Shaping a nanobody against a KTSC domain

The target is a KTSC domain-containing protein from Bacteroidota, possibly one domain of a longer chain. Its binding site consists mainly of β-strands, including the C-terminal stretch, with a helical leucine alongside.

Target sequence: MPSSVVLRINYHLELKALTVTFISGEIYLYENVPEKIYKEFKASVSKGNYLNRKIKKCYRAKKVL

Starting nanobody: QVKLEESGGGSVQTGGSLRLTCAASGRTSSLVASGWFRQAPGKEREFVSGILPHVGRTGYADSVKGRFTISRDNAKNTVDLQMNSLKPEDTAIYYCAAMNNFDTVSRPEKYAYWGQGTQVTVSS

Here is the predicted structure of the unmutated complex.
Amino acid sequence: MPSSVVLRINYHLELKALTVTFISGEIYLYENVPEKIYKEFKASVSKGNYLNRKIKKCYRAKKVL
Amino acid sequence: QVKLEESGGGSVQTGGSLRLTCAASGRTSSLVASGWFRQAPGKEREFVSGILPHVGRTGYADSVKGRFTISRDNAKNTVDLQMNSLKPEDTAIYYCAAMNNFDTVSRPEKYAYWGQGTQVTVSS
């Protein structure tokens, strides 16, 4: 996994694909992420903490960029 | 089930520009990423640029950043590579490629479909 500093998150509803862009410029894609999880992630106080405790534990990642 | 065809290659002087187009046909709705790769004589195929339309993001090899721009026209099922400020070292056969499962866009082995290539020659 790259630096824990999350720069941006994006979500594609139809594909249920969550993307996380890190300050390094790397982009990881998580498949099969429900919209509810994306909304909770977007609203979280600490994106790094939510990513580590929830996203990484429940969904497989692929580095896309 | 997907065919890719490159066009727009040719010869140009140093400092010139070319626009390459990759036209996709067949079952294109399954494609999740497109990329451009190039191969110079005696060298391995290398990543030039990639686009993930669903992510809204693009990537570039360091050697072309600021000079090349990748773009996609979803209505036409085309992916273009605008190449500006061309240098002799950009001379190569350029290949477009497409991916049907999300993975790292800079890795050629992750691409399922490839075009036949178009020659770009940049003279001094």

Numbering runs sequentially along each chain, without an antibody scheme. All structures and binding outcomes here are computational predictions, and none has been measured.

The nanobody's CDR2 loop initially meets target residues including H12, L15, T19 and I27, while CDR3 lies against L15, L29 and the strand from K62 to L65. Each variant is compared with the template, the best design so far. Mutations are always in the nanobody, and the contact partners named are the target's.

The first mutation, H54→L, replaces a CDR2 histidine that rests on target H12 and L15. It would seem that this leaves predicted affinity about where it was, so the template stands. Leucine retains only the L15 contact, suggesting that the contact with H12 contributes little from this position.

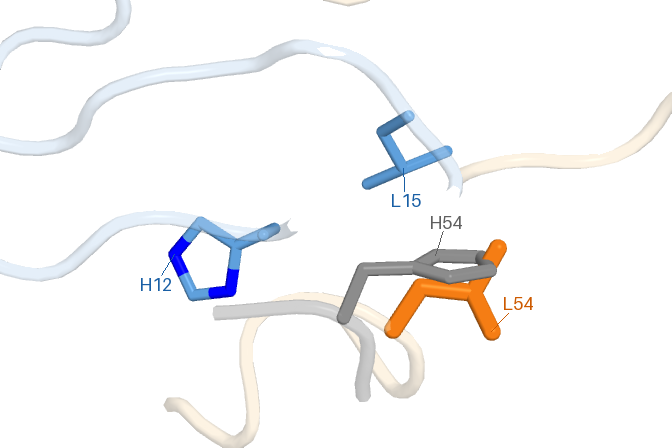
H54→L near target H12 and L15, with the old side chain gray, the new one orange and target residues blue. These views use one predicted model apiece and draw its polar contacts as dashes; the description keeps to bonds found in a majority of the models.

V55→I lengthens a CDR2 side chain that touches target T19. The modelled interaction benefits, and this variant becomes the template. Isoleucine has the same partner, but its extra carbon probably fills the space more snugly while preserving valine's branched, nonpolar character.

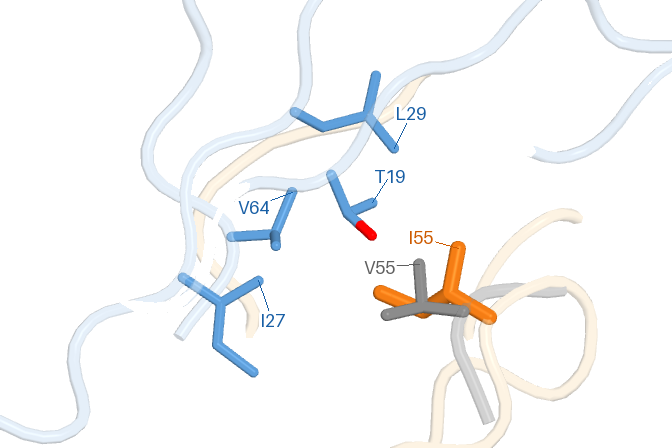
V55→I among target T19, I27, L29 and V64.

L52→E and H54→W alter two CDR2 residues, the first lying on target V64 and L65, the second on L15. The variant is predicted to bind far worse. No reliable binding pose emerges. A carboxylate against nonpolar side chains could be responsible, as could the bulk of tryptophan.

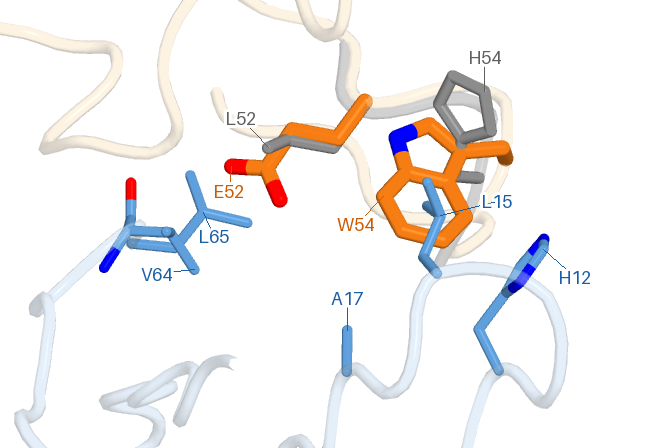
L52→E and H54→W overlaid on the template's pose, near target L15, V64 and L65.

D103→K reverses the charge of a CDR3 residue that only grazes target K63 and V64. Computed affinity stays about the same, and the mutation is not kept. Lysine is equally peripheral, so charge seems to matter little here. Elsewhere, nanobody I55 gains contact with H12, and F102 loses a backbone hydrogen bond to K62.

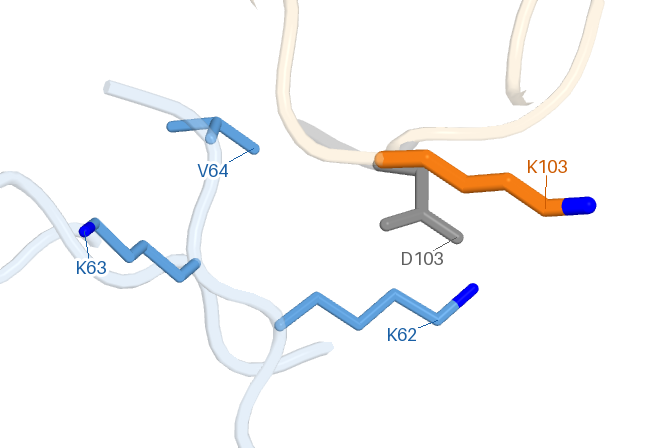
D103→K beside target K62, K63 and V64.

I55→F enlarges the residue on target T19, while F102→R removes a CDR3 ring that sits on L15 and L29 and has a backbone hydrogen bond to K62. The predicted interaction suffers severely. The complex cannot be modelled with confidence, perhaps because phenylalanine crowds its site or because arginine brings charge onto a hydrophobic patch.

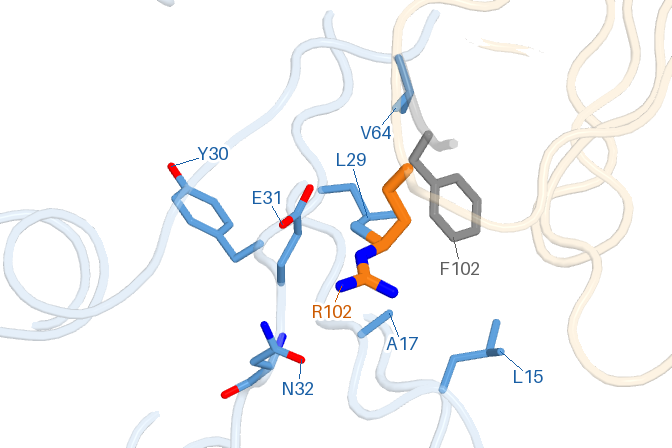
F102→R near target L15, L29, E31 and V64.

V105→N changes a CDR3 valine that pairs backbone to backbone with target V64 and leans on L65. This variant is expected to bind much worse. It has no dependable pose. Asparagine has the same backbone groups, but it is polar and less inclined to form a strand, which may undermine the pairing.

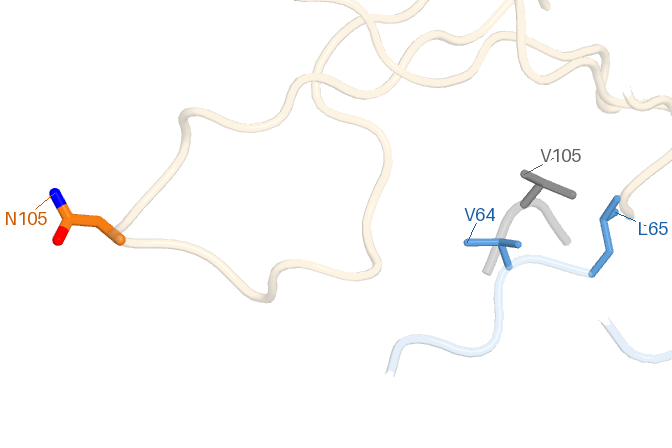
V105→N overlaid on the template's pose, beside target V64 and L65.

R57→Y replaces a CDR2 arginine that lies on target I27, close to the like charge of R8. Predicted affinity falls. Yet tyrosine hydrogen-bonds to N10 and T19 and contacts T19, I27 and L65, while nanobody I55 gains H12 and L29. Nanobody H54 loses L15, so accommodating the ring may cost more than the added contacts return.

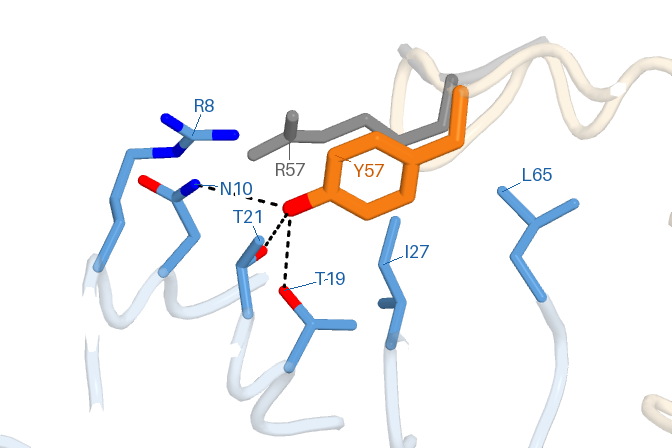
R57→Y among target R8, N10, T19, I27 and L65.

F102→Y adds a hydroxyl to the ring on target L15 and L29, and T104→V removes one from a CDR3 residue that hydrogen-bonds twice to the backbone of K63. The modelled interaction suffers greatly. Tyrosine keeps its partners and adds A17, and nanobody D103 forms a salt bridge with K62, but valine makes neither bond to K63. Nanobody L52 also loses V64, and H54 loses L15. The broken backbone pairing is a plausible cause, though neither mutation is tested alone.

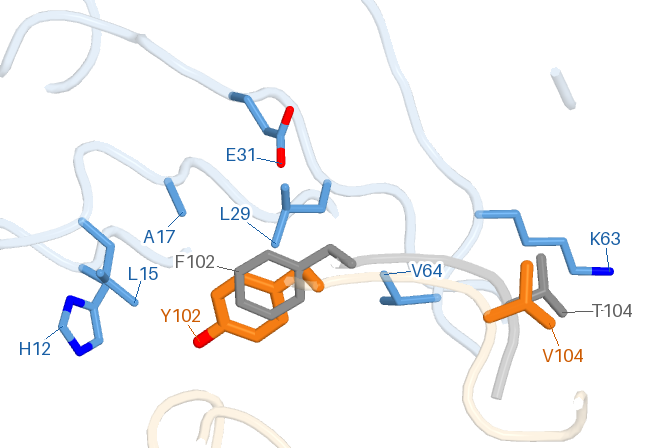
F102→Y and T104→V near target L15, A17, L29, K63 and V64.

I55→R puts a long, charged side chain in place of the isoleucine on target T19. The variant is computed to bind far worse. No convincing pose is found, and a site that suits valine and isoleucine probably offers too little room or solvation for arginine.

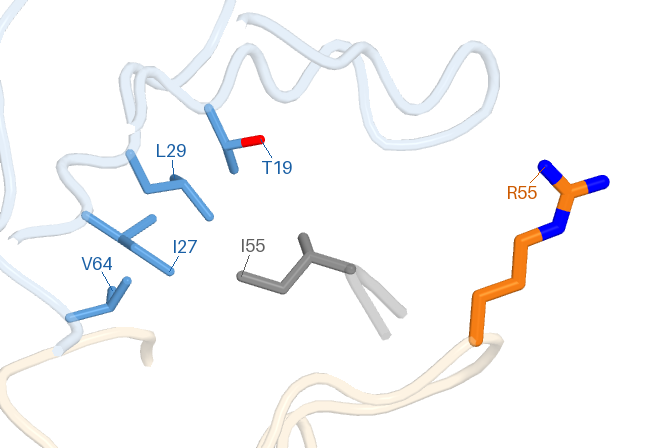
I55→R overlaid on the template's pose, among target T19, I27, L29 and V64.

L52→A trims the leucine on target V64 and L65, and D103→E extends the aspartate at the margin of K63 and V64. The pair appears to lower predicted affinity sharply. The pose becomes uncertain. Since position 103 tolerates lysine, the loss of leucine's hydrophobic packing is the likelier cause.

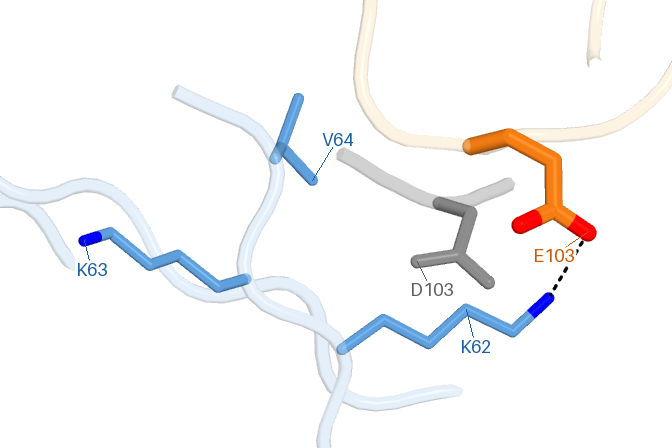
D103→E beside target K62, K63 and V64.

D103→F places an aromatic ring at that same lightly touching position. The predicted interaction is essentially unaffected, and the template is unchanged. Phenylalanine merely brushes target K63 and V64, so its hydrophobic surface seems to go unused. As with lysine, nanobody I55 gains H12 and F102 loses its bond to K62.

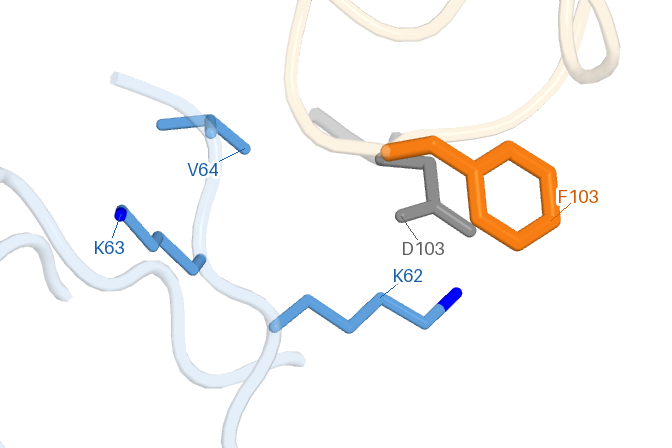
D103→F beside target K62, K63 and V64.

R57→T shortens the residue on target I27, while T104→S removes a methyl group from the threonine bonded to K63. This variant is predicted to bind much worse. Its placement on the target is unreliable. Serine retains a hydroxyl but lacks the branching that favors an extended backbone, although either mutation could be responsible.

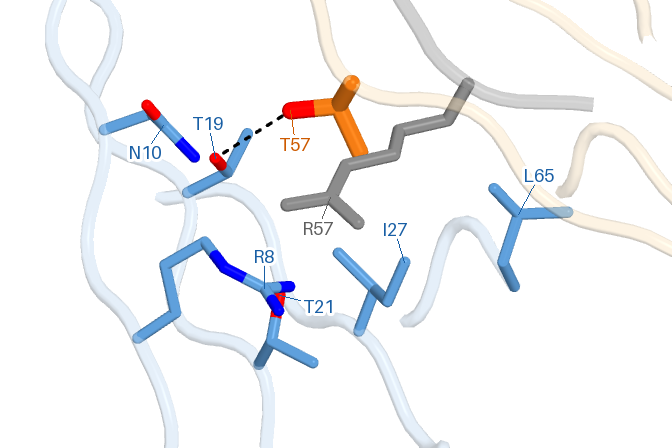
R57→T near target R8, T21 and I27.

L52→T, at the contact with target V64 and L65, is next combined with T104→S at the K63 backbone. Expected affinity drops steeply. Again no trustworthy pose results. The recurrence casts suspicion on serine, but a smaller, more polar residue at 52 could also explain the loss.

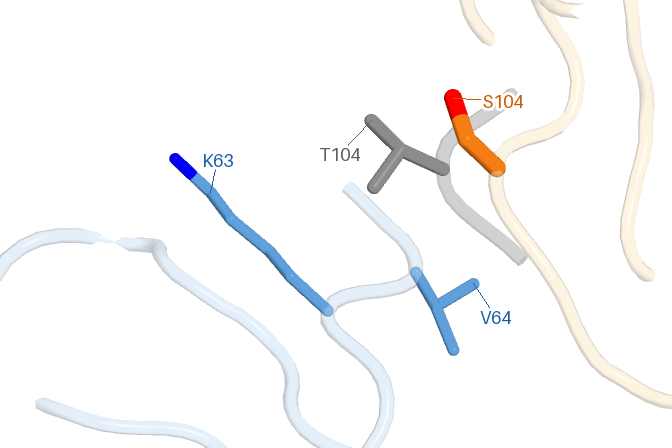
T104→S beside target K63 and V64.

F102→W enlarges the ring on target L15 and L29, and D103→S shrinks its neighbor at the edge of K63 and V64. The computed interaction benefits, and both mutations enter the template. Tryptophan spans L15, L29, E31, K62 and V64, though the backbone bond to K62 is gone, and nanobody I55 gains H12. Serine remains peripheral, so the broader ring is the probable, but unproven, source of the gain.

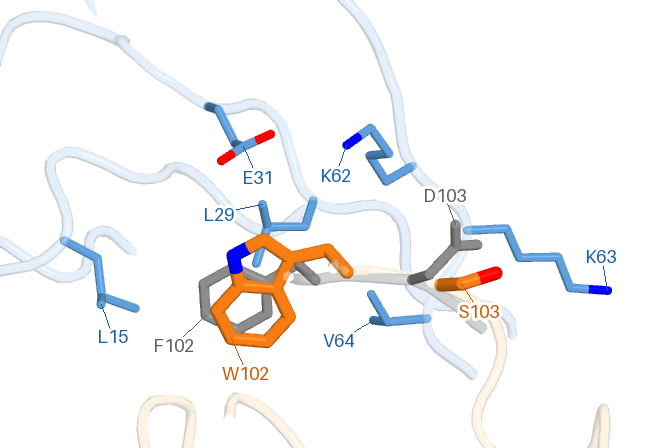
F102→W and D103→S among target L15, L29, E31, K62, K63 and V64.

T58→V changes a CDR2 residue that scarcely reaches target L65, and T104→K replaces the threonine doubly bonded to K63. The variant is predicted to bind worse. Valine stays marginal. Lysine keeps the backbone pairing and lies against K63, but loses the second hydrogen bond and brings two positive charges together, which may account for the decline.

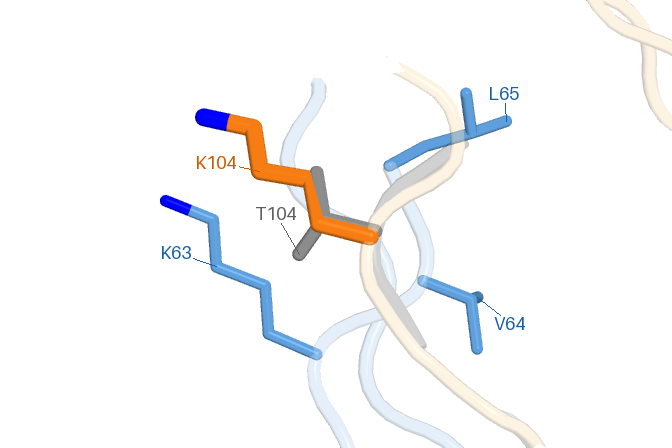
T104→K beside target K63, V64 and L65.

H54→I substitutes a branched aliphatic residue for the histidine on target L15. It would seem that this leaves modelled affinity lower. Isoleucine still touches L15, and nanobody R57 gains L65, but W102 loses L15 and K62. Because leucine was tolerated in an earlier template, the difficulty may be isoleucine's shape or its fit with the tryptophan.

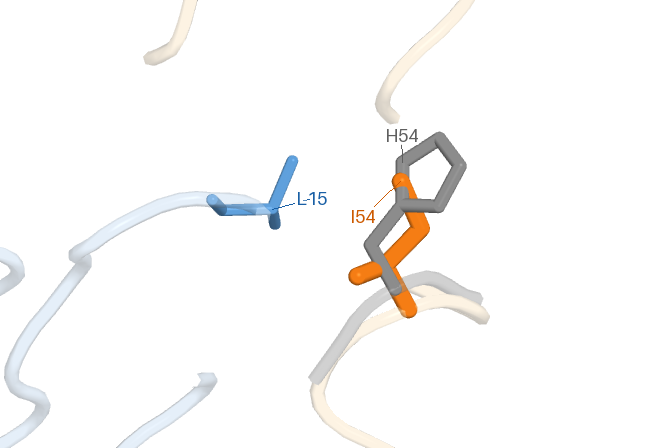
H54→I against target L15.

R57→V replaces the arginine on target I27 near R8, and G59→H adds a side chain where CDR2 hardly meets L65. The predicted interaction benefits, making this the template. Valine keeps I27 without the charge repulsion, while histidine takes over the L65 contact from nanobody L52 and V105. Either change, or both, may supply the gain.

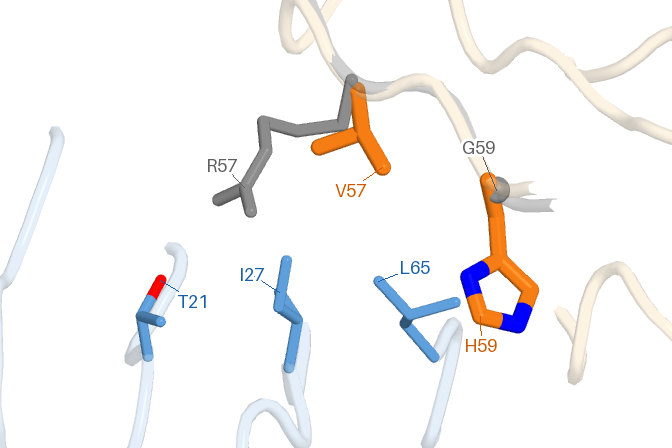
R57→V and G59→H near target T21, I27 and L65.

V57→T exchanges a methyl for a hydroxyl in the side chain on target I27. The variant is expected to bind worse. Threonine only skims I27 and L65. As the two residues are nearly the same size, nonpolar character appears to matter here.

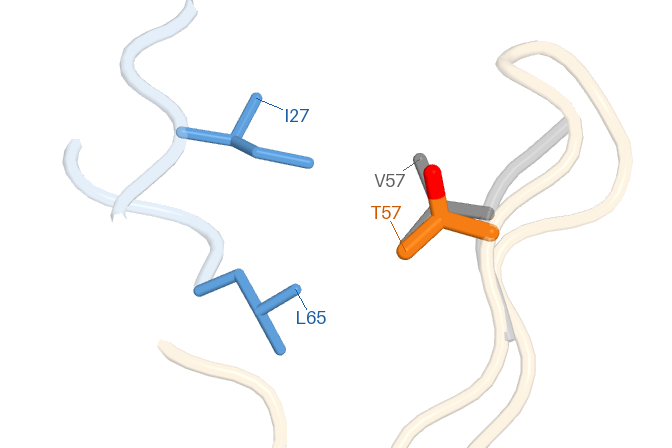
V57→T near target I27 and L65.

V105→S replaces the valine whose backbone pairs with target V64. Predicted affinity falls a long way. Serine makes no stable contact, and the strand pairing slips: nanobody T104 leaves K63 to bond with V64, which now touches I55 and V57 instead of W102. Together with the asparagine result, this suggests that valine holds the loop in register.

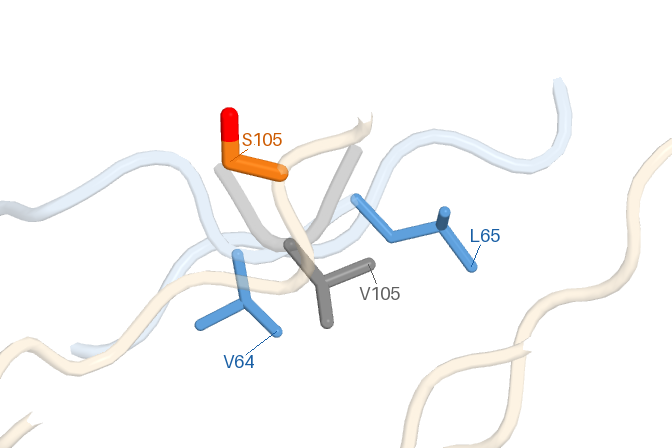
V105→S beside target V64 and L65.

The best design carries V55→I, R57→V, G59→H, F102→W and D103→S. It is predicted to bind far better than the starting nanobody, with a confidently modelled interface.

Final nanobody: QVKLEESGGGSVQTGGSLRLTCAASGRTSSLVASGWFRQAPGKEREFVSGILPHIGVTHYADSVKGRFTISRDNAKNTVDLQMNSLKPEDTAIYYCAAMNNWSTVSRPEKYAYWGQGTQVTVSS

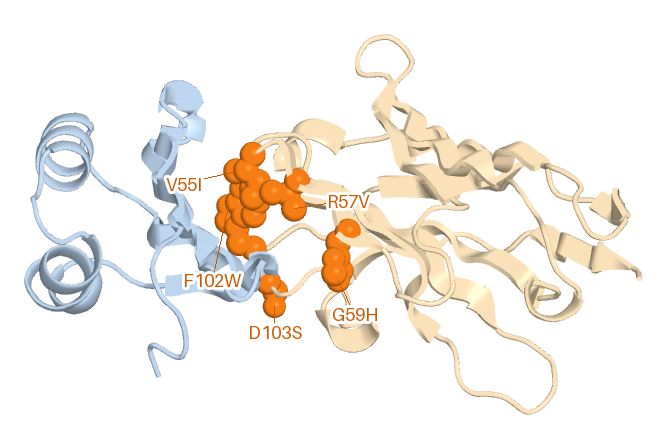
The final complex, with the target pale blue, the nanobody pale orange and side chains that differ from the start as orange spheres.

For this target, the predictions favor backbone pairing flanked by well-fitted hydrophobic contacts. In CDR3, T104 and V105, both β-branched, pair with target K63 and V64, while a broad aromatic residue, W102, covers the patch around L15 and L29. In CDR2, the favored arrangement places L52 on V64, histidine at 54 on L15, I55 on H12 and T19, a small nonpolar valine at 57 on I27, and H59 on L65. Nanobody position 103 accepts varied chemistry.

The predictions argue against small polar residues at 105, arginine at 55, isoleucine at 54, and tyrosine or threonine at 57. Replacing L52 or T104 also looks risky, although the evidence comes only from paired mutations. Extra contacts appear to help only when the strand pairing and neighboring packing survive.